# Fitting a nanobody to an acyl carrier protein

The starting design is a 122-residue nanobody (VHH) set against an acyl carrier protein from Desulfovibrionaceae. All structures and outcomes here are computed predictions, untested by experiment.

Target sequence: MNHSDIEKTVNAALSEEFELDPESLTPSARIREDLGLDSLDIVDMVIVLEKAFGCKLHNKESLAKIRTVGDIHAFIAALRDQGALGESG

Starting binder: EVQVVESGGGLVQPGGSLRLSCAASGFTLSFAGYNIGWYRQAPGNQHERVAIIYADGSTRYPDSVKGRFTISRDNAKNTGYLQMNSLKSEDTAVYYCATTLADEGNIDAVYWGQGTQVTVSS

Structure prediction before any mutation:
């Protein structure tokens, strides 16, 4: 899964779960300030992303450093590079 | 390290009650600063948020459980609770307790455990 596939998958999951305009999901968009997602929306976000990538995002302190959509893309890409995604081949 | 463990599930008849517990440990900040949400997932269904208690003590429920479920917390014991009354077969699911820090400027780390099974059947 290349970075572009990660971006498309993340943005589709967020757009569908939170009914967000796909045009608003730029890499610089801030999850709380620009997308308006609160602390408990982050729980829902983690659930849908784990399903989409077959990965574990919960119970990870490093998740707390994410601020933007682009940060999500990079976090997933790092998990891919570590072999931590459960995609079907 | 942070751990969350859900417990209190079981098999119960329709109309019955269960009280779920959410035991948290290993937080470096006060548990009182975390929001607690109870979620459920039945096989083949999307997850559903069934109760929230915020760090300030306010609560929210969807219409599907309002009046039947009550969320509460005991910050001295680092524990959240979900009292479920008037249970229906539709309430059958694995129940998860999710915690997240209320006051972070970034997105928060999200914690939940393995879940606890609730089965409502005659």
């Amino acid at each position: 899964m290349n970075h572009s596939d990660i971006e498309k998958t993340v943005n589709a999951a967020l757009s569908e779960e939170f009914e967000l305009d796909p045009e608003s999901l730029t890499p610089s968009a801030r999850i709380r300030e620009d997308l308006g997602l609160d602390s408990l929306d982050i729980v829902d976000m983690v659930i849908v992303l784990e399903k989409a990538f077959g990965c574990k995002l919960h119970n990870k302190e490093s998740l707390a450093k994410i601020r933007t959509v682009g940060d999500i893309h990079a976090f997933i890409a790092a998990l891919r590079d570590q072999g931590a995604l459960g995609e079907s081949g | 390290e942070v751990q969350v463990v859900e417990s209190g599930g079981g098999l119960v008849q329709p109309g019955g009650s269960l009280r779920l517990s959410c035991a948290a440990s290993g937080f470096t900040l006060s548990f009182a600063g975390y929001n607690i949400g109870w979620y459920r997932q039945a096989p083949g269904n999307q997850h559903e948020r069934v109760a929230i208690i915020y760090a300030d003590g306010s609560t929210r429920y969807p219409d599907s459980v309002k009046g039947r479920f009550t969320i509460s917390r005991d910050n001295a014991k680092n524990t959240g609770y979900l009292q479920m009354n008037s249970l229906k077969s539709e309430d059958t699911a694995v129940y998860y307790c999710a915690t997240t820090l209320a006051d972070e400027g970034n997105i928060d780390a999200v914690y939940w455990g393995q879940g606890t099974q609730v089965t409502v059947s005659s």

Numbering runs sequentially along each chain, without an antibody numbering scheme.

The binder sits against a target helix that presents hydrophobic Leu40, Ile42, Val43, Val46 and Ile47. Binder Asn35, Ile52 and Tyr54, from the first two binding loops (CDR1 and CDR2), gather around target Leu40. In the binder's framework, Tyr39 and Trp112 rest on the helix, and Arg49 forms a salt bridge with target Asp44. The third loop, CDR3, spans the helix and the target loop around Asn59 and Ile66. This design is the first running best.

## 1. Binder positions 54 and 110

According to the prediction, the p.Tyr54Ile + p.Val110Tyr variant binds far worse than the running best. Before the edits, binder Tyr54 covers target Leu40, while binder Val110 nestles among target Ile42, Val43 and Val46 and shares a backbone hydrogen bond with target Asn59. Tyrosine may be too large for that space, but the variant has no reliable pose to inspect.

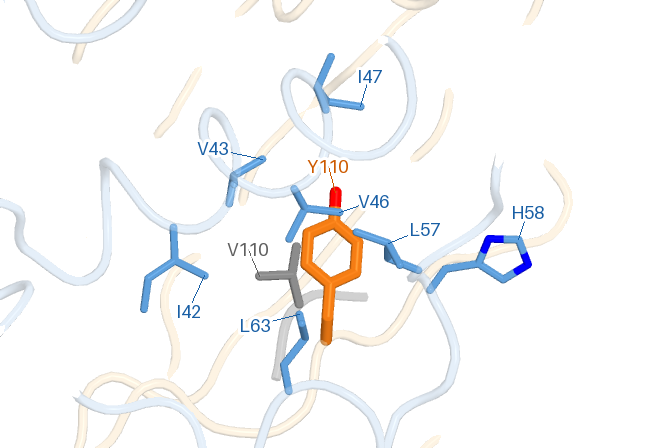
Binder p.Val110Tyr near target Ile42, Val43 and Val46, with the old side chain gray, the new one orange and target residues blue. The close-ups each come from a single predicted structure, whose polar contacts are dashed; the text counts only contacts that most of the models share.

## 2. Binder positions 106 and 111

Assessed with p.Asn106Ile + p.Tyr111Asn, the binder is predicted to underperform the running best greatly. Binder Asn106 ordinarily hydrogen-bonds to the backbone of target Ala64, and binder Tyr111 lies against target Asn59. Isoleucine's side chain cannot hydrogen-bond, and asparagine lacks a broad ring. Either could matter, although the new placement is uncertain.

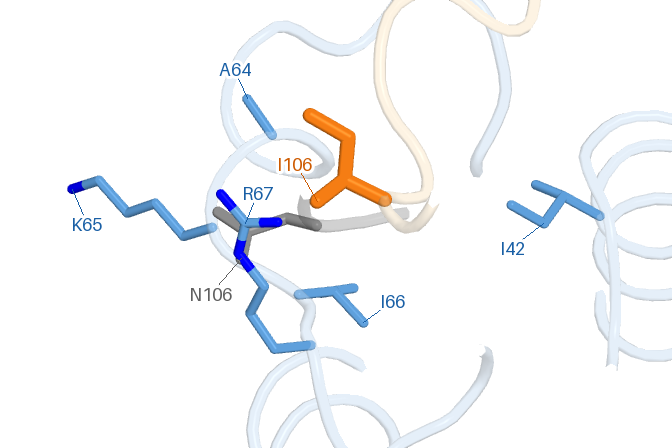
Binder p.Asn106Ile near target Ala64, Lys65, Ile66 and Arg67.

## 3. Binder positions 107 and 109

Given p.Ile107Thr + p.Ala109Ser, the variant is expected to fall short of the running best. Binder Ile107 sits among target Ile31, Ile42, Leu63 and Ile66, whereas binder Ala109 only grazes the target. No dependable pose emerges, but a smaller, polar threonine plausibly suits that oily cluster less well.

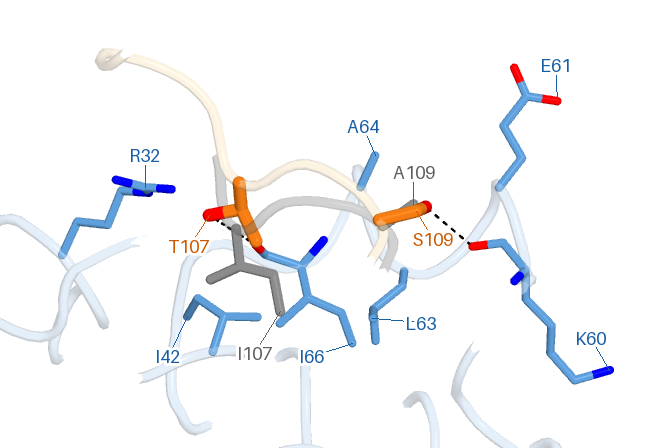
Binder p.Ile107Thr + p.Ala109Ser near target Ile42, Leu63 and Ile66.

## 4. Binder positions 100 and 111

With p.Thr100Ile + p.Tyr111Leu, predicted binding comes out weaker than for the running best. Binder Thr100, which touches target Ser39, loses its hydroxyl, and binder Tyr111 loses its ring beside target Asn59. The variant cannot be placed with confidence, so contacts do not reveal which edit is costly.

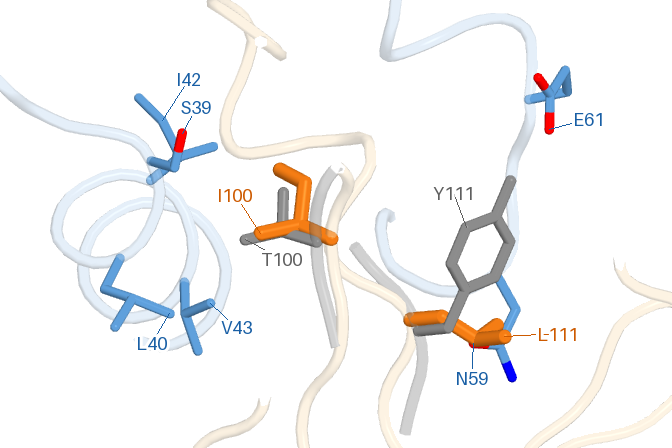
Binder p.Thr100Ile + p.Tyr111Leu, laid onto the earlier pose, near target Ser39, Val43 and Asn59.

## 5. Binder positions 107 and 111

The computed binding call for p.Ile107Phe + p.Tyr111Ser is a large loss. Phenylalanine keeps binder position 107 hydrophobic, but its rigid ring may fit poorly among target Ile31, Ile42, Leu63 and Ile66. Serine offers target Asn59 much less surface than tyrosine does. Without a trustworthy pose, both explanations remain inferences.

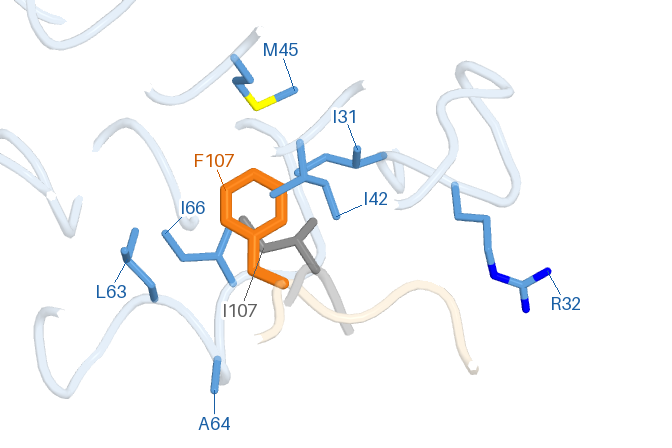
Binder p.Ile107Phe near target Ile31, Ile42, Leu63 and Ile66.

## 6. Binder positions 110 and 111

If p.Val110Tyr + p.Tyr111Asp is introduced, the predicted verdict is severe impairment. Tyrosine again replaces the compact binder valine against the target helix, while a small acid replaces the ring on target Asn59. The new contacts are unresolved, but a second large loss with binder Tyr110 strengthens the suspicion of crowding.

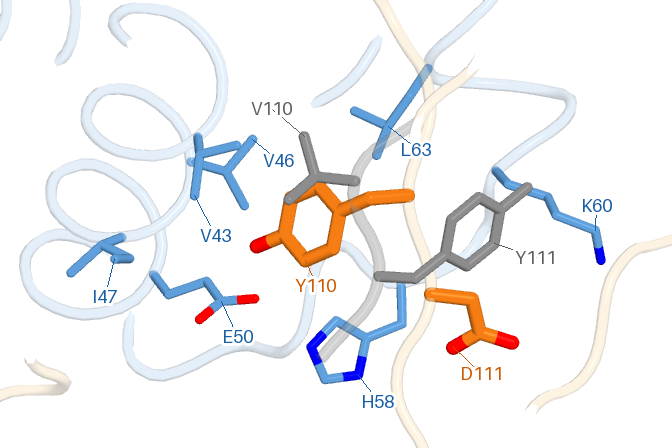
Binder p.Val110Tyr + p.Tyr111Asp near target Val43, Val46 and His58.

## 7. Binder positions 98 and 110

According to the prediction, the p.Ala98Ile + p.Val110Ile variant binds worse than the running best. Binder Ala98 and Val110 both already touch target Val43, and both edits add hydrophobic bulk. There may simply be no room for it, though no firm pose confirms this.

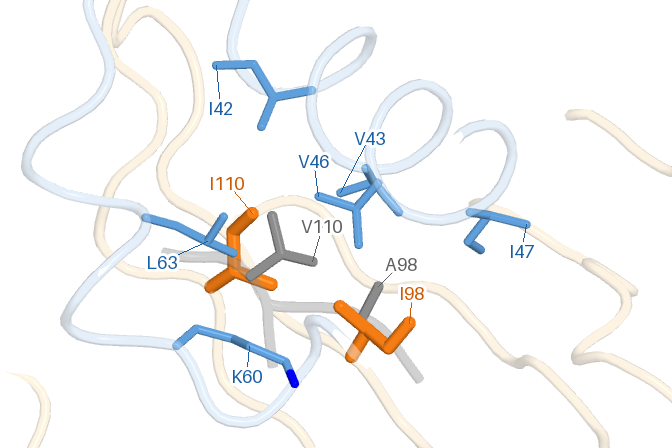
Binder p.Ala98Ile + p.Val110Ile near target Ile42, Val43 and Val46.

## 8. Binder positions 100 and 108

Assessed with p.Thr100Asp + p.Asp108Ser, the modelled binder underperforms the running best by a wide margin. Serine cannot keep the salt bridge from binder Asp108 to target Arg32. Aspartate at binder position 100 would bring charge beside target Ser39 and its hydrophobic neighbours, where shedding water could be costly. The resulting arrangement is uncertain.

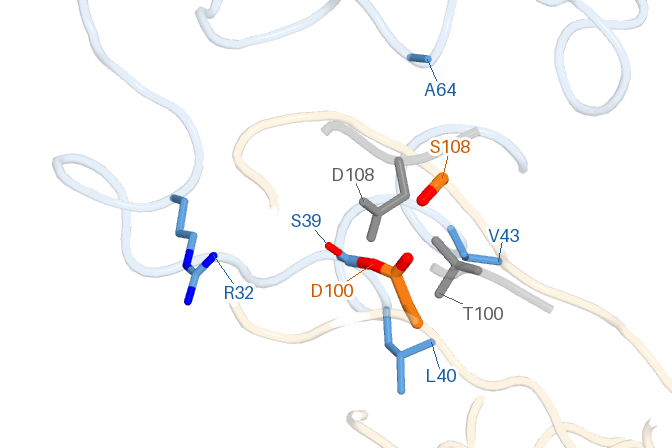
Binder p.Thr100Asp + p.Asp108Ser near target Arg32, Ser39 and Val43.

## 9. Binder positions 28 and 100

Given p.Thr28Arg + p.Thr100Ile, the variant is expected to far surpass the running best. Binder Thr28 has no lasting target contact, but arginine reaches target Glu61 to form a salt bridge. Binder Ile100 keeps threonine's contact with target Ser39 and extends onto Ile42 and Val43, matching hydrocarbon with hydrocarbon. Binder Tyr39 replaces His47 in hydrogen-bonding to target Asp44, and binder Arg49 stops packing against target Leu40.

Either edit may contribute. Since variant 4 also contains binder Ile100, the accompanying edit evidently matters. Both edits are carried forward in the new running best.

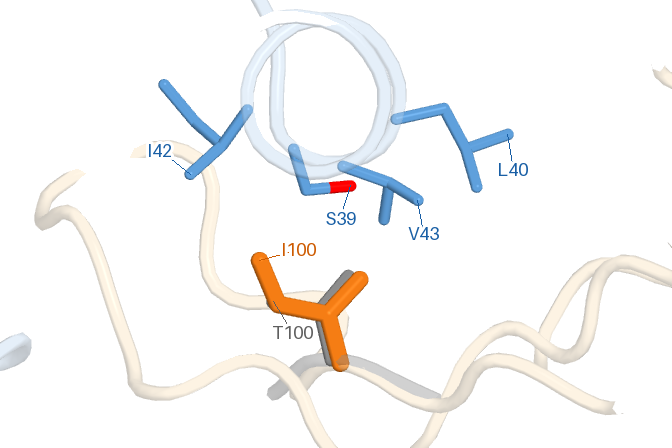
Binder p.Thr100Ile near target Ser39, Leu40, Ile42 and Val43.

## 10. Binder positions 100 and 106

With p.Ile100Tyr + p.Asn106Gly, computed binding comes out far weaker than for the running best. Binder Tyr100 touches target Ser39 and Leu40, abandoning Ile42 and Val43, and binder Tyr39 loses target Asp44 and Ile47. Binder position 106 only skims the target before and after. The ring may unsettle packing along the helix, while glycine may loosen the loop.

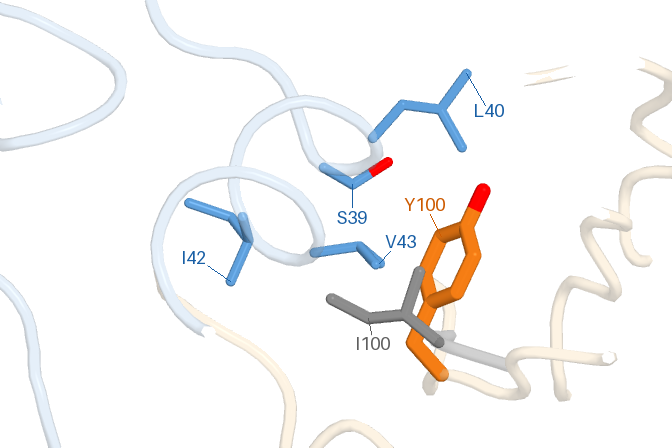
Binder p.Ile100Tyr near target Ser39, Leu40, Ile42 and Val43.

## 11. Binder positions 28 and 111

The predicted binding call for p.Arg28Leu + p.Tyr111Leu is a large loss. The leucines remove the charge that pairs with target Glu61 and the ring that meets target Asn59, and no convincing pose results. As in variant 4, binder Ile100 fares poorly alongside Leu111, suggesting that the tyrosine is useful.

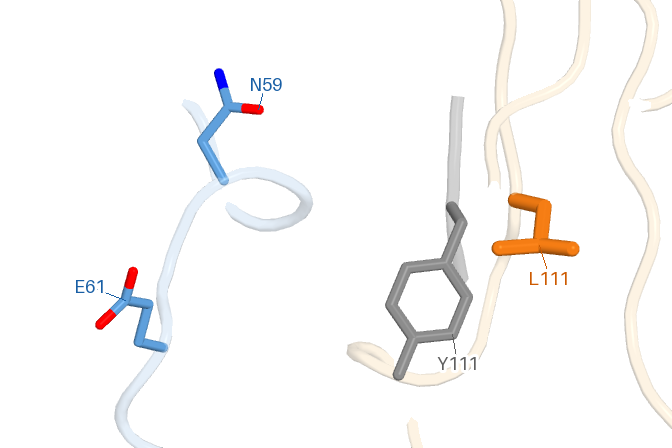
Binder p.Tyr111Leu near target Asn59 and Glu61.

## 12. Binder positions 107 and 109

If p.Ile107Ser + p.Ala109Glu is introduced, the computed verdict is strong impairment. Serine is a poor substitute for binder Ile107 against target Ile31, Ile42 and Ile66. Glutamate puts an acid where binder Ala109 brushes target Glu61, possibly causing repulsion. The pose is too doubtful to test either idea.

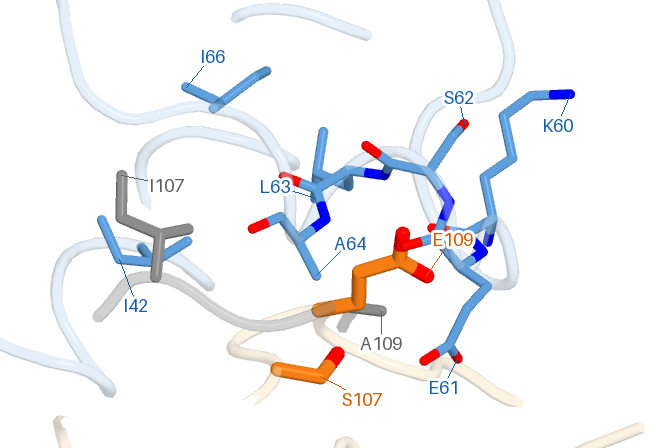
Binder p.Ile107Ser + p.Ala109Glu, laid onto the earlier pose, near target Ile42, Glu61 and Ile66.

## 13. Binder positions 105 and 108

According to the prediction, the p.Gly105Ile + p.Asp108Leu variant binds better than the running best. Binder Gly105 offers a backbone hydrogen bond to target Arg32; isoleucine instead lies against target Arg32, Ile42 and Arg67. Binder Asp108, by now making only glancing contact, gives way to a leucine that meets target Lys60, Ile66 and Phe75. Arginine and lysine have long hydrocarbon stems, so they too can accept nonpolar partners.

The backbones of binder Ala102 and Asp103 gain hydrogen bonds to target Ser39 and Arg32, respectively, and binder Asn106 regains its bond to target Ala64, although binder Ile107 leaves target Ile31. Broader packing and a better seated loop probably explain the gain. Both edits join the running best.

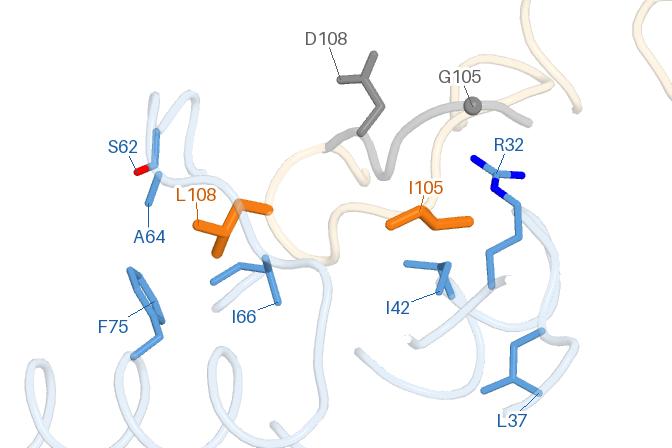
Binder p.Gly105Ile + p.Asp108Leu near target Arg32, Ile42, Ile66 and Phe75, with the old binder laid onto the new pose.

## 14. Binder positions 98 and 111

Assessed with p.Ala98Phe + p.Tyr111Asn, the binder is predicted to underperform the running best badly. Binder Phe98 keeps target Val43 and adds Leu40, and binder Asn111 still touches target Asn59. However, binder Ile100 loses target Val43, and binder Arg49 and Ala102 lose hydrogen bonds to the helix. The large ring may win its contact by displacing its neighbours.

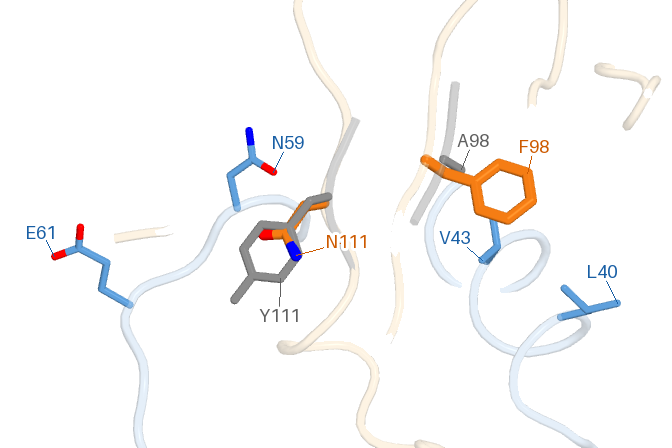
Binder p.Ala98Phe + p.Tyr111Asn near target Leu40, Val43 and Asn59.

## 15. Binder positions 100 and 105

Given p.Ile100Tyr + p.Ile105Asp, the variant is expected to fall far short of the running best. Binder Tyr100 retains target Ser39 and Val43 but misses Ile42. Binder Asp105 might seem a natural partner for target Arg32, yet it scarcely reaches it and forfeits isoleucine's packing. Hydrogen bonds are both gained and lost elsewhere, apparently without making up the deficit.

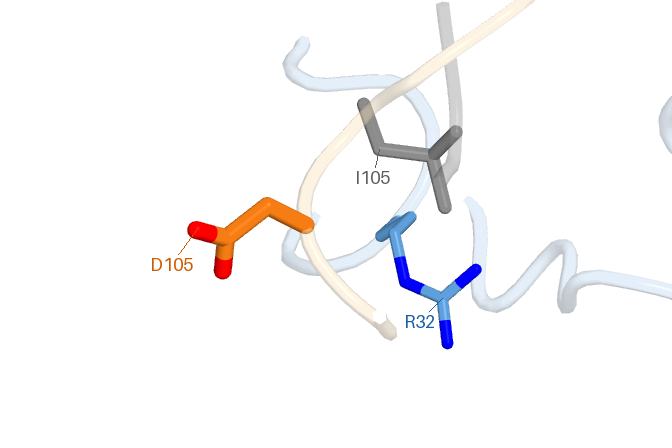
Binder p.Ile105Asp near target Arg32, with the old binder laid onto the new pose.

## 16. Binder positions 54 and 100

With p.Tyr54Phe + p.Ile100Arg, modelled binding comes out much weaker than for the running best. Binder Phe54 still covers target Leu40, but binder Arg100 keeps only target Ile42, losing Ser39 and Val43. The backbone hydrogen bonds from binder Ala102 and Asp103 also disappear. A long, charged side chain on this hydrophobic patch is the likelier cause, though it is not tested alone.

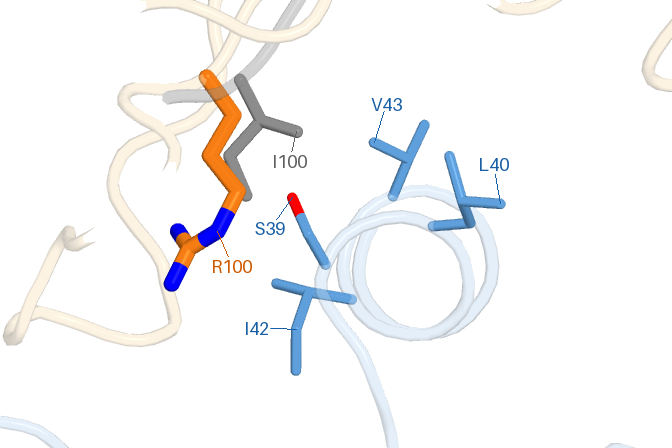
Binder p.Ile100Arg near target Ser39, Ile42 and Val43.

## 17. Binder positions 100 and 103

The computed binding call for p.Ile100Tyr + p.Asp103Gln is a heavy loss. Binder Asp103 holds target Arg32 through its backbone, which glutamine could in principle also do. No reliable pose is available, but suspicion falls on replacing binder Ile100 with tyrosine against the helix, as in variants 10 and 15.

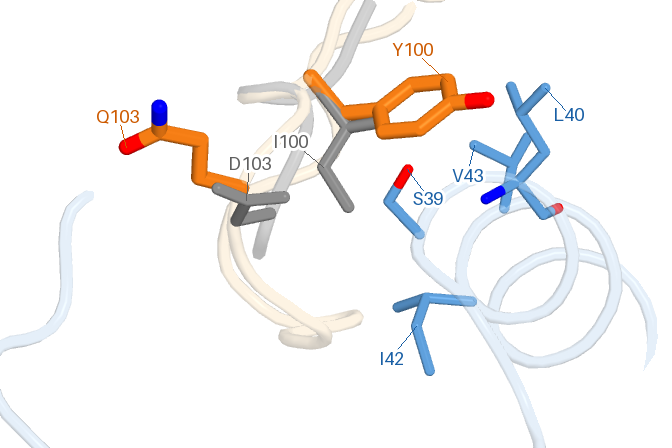
Binder p.Ile100Tyr + p.Asp103Gln, laid onto the earlier pose, with target Ser39, Ile42 and Val43.

## 18. Binder positions 101 and 107

If p.Leu101Gly + p.Ile107Ala is introduced, the predicted verdict is severe impairment. Binder Leu101 hardly meets the target, but binder Ile107 is lodged among target Ile42, Met45, Val46 and Ile66. After the edits, the pose shifts: both new residues make backbone hydrogen bonds to target Arg32, and the alanine rests on target Arg67. Binder Tyr39 also loses target Asp44 and Ile47. This suggests that the isoleucine helps anchor the whole binder.

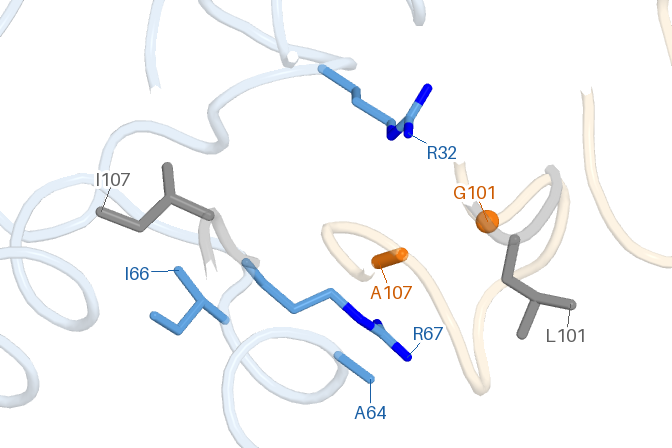
Binder p.Leu101Gly + p.Ile107Ala near target Arg32, Ile66 and Arg67, with the old binder laid onto the new pose.

## 19. Binder positions 100 and 102

According to the prediction, the p.Ile100Leu + p.Ala102Gly variant binds far worse than the running best. Binder Leu100 keeps target Ser39 and Ile42 but misses Val43, and binder Gly102 loses alanine's backbone hydrogen bond to target Ser39. Leucine branches farther from the backbone than isoleucine, so shape may matter even at equal size. Glycine's flexibility could also be responsible.

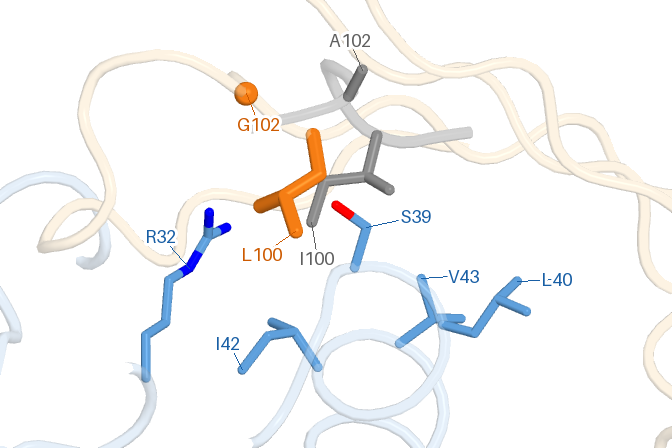
Binder p.Ile100Leu + p.Ala102Gly near target Ser39, Ile42 and Val43.

## The final design and what the target wants

The overall best is variant 13, carrying p.Thr28Arg + p.Thr100Ile + p.Gly105Ile + p.Asp108Leu. It is predicted to bind far better than the start, with a confidently modelled interface.

Final binder: EVQVVESGGGLVQPGGSLRLSCAASGFRLSFAGYNIGWYRQAPGNQHERVAIIYADGSTRYPDSVKGRFTISRDNAKNTGYLQMNSLKSEDTAVYYCATILADEINILAVYWGQGTQVTVSS

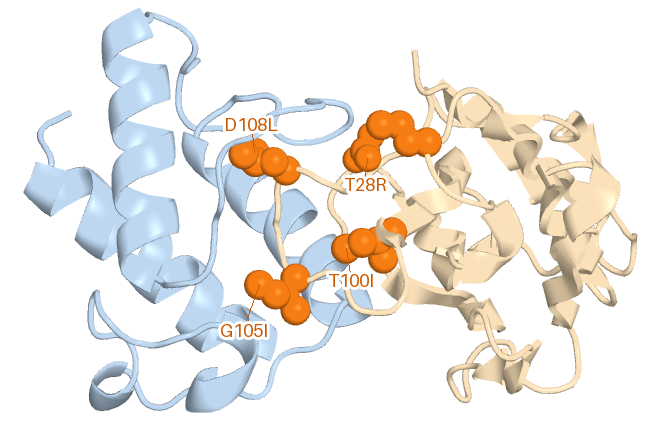
The whole final complex, with the target pale blue, the binder pale orange and side chains that differ from the start as orange spheres.

Because the edits come in pairs, preferences at single positions are inferences. The predictions favor a CDR3 with branched hydrophobic side chains: binder Ile100 and Val110 on the target helix around Ile42 and Val43, binder Ile107 between that helix and target Ile66, binder Ile105 against target Arg32 and Arg67, and binder Leu108 reaching target Phe75. They also favor keeping binder Ala98 small and Tyr111 aromatic.

Around this core, the favored design retains packing from binder Tyr39 and Trp112, the salt bridge from binder Arg49 to target Asp44, and backbone hydrogen bonds to target Arg32, Ser39 and Asn59. Binder Arg28 stays too, but its salt bridge to target Glu61 is not among the final contacts, so its role is less certain.

On the binder, the predictions argue against extra bulk at 98 or 110, aromatic or charged residues at 100, smaller or aromatic replacements at 107, and new glycines in CDR3. They favor hydrophobic side chains whose shape fits the target without dislodging neighbouring contacts.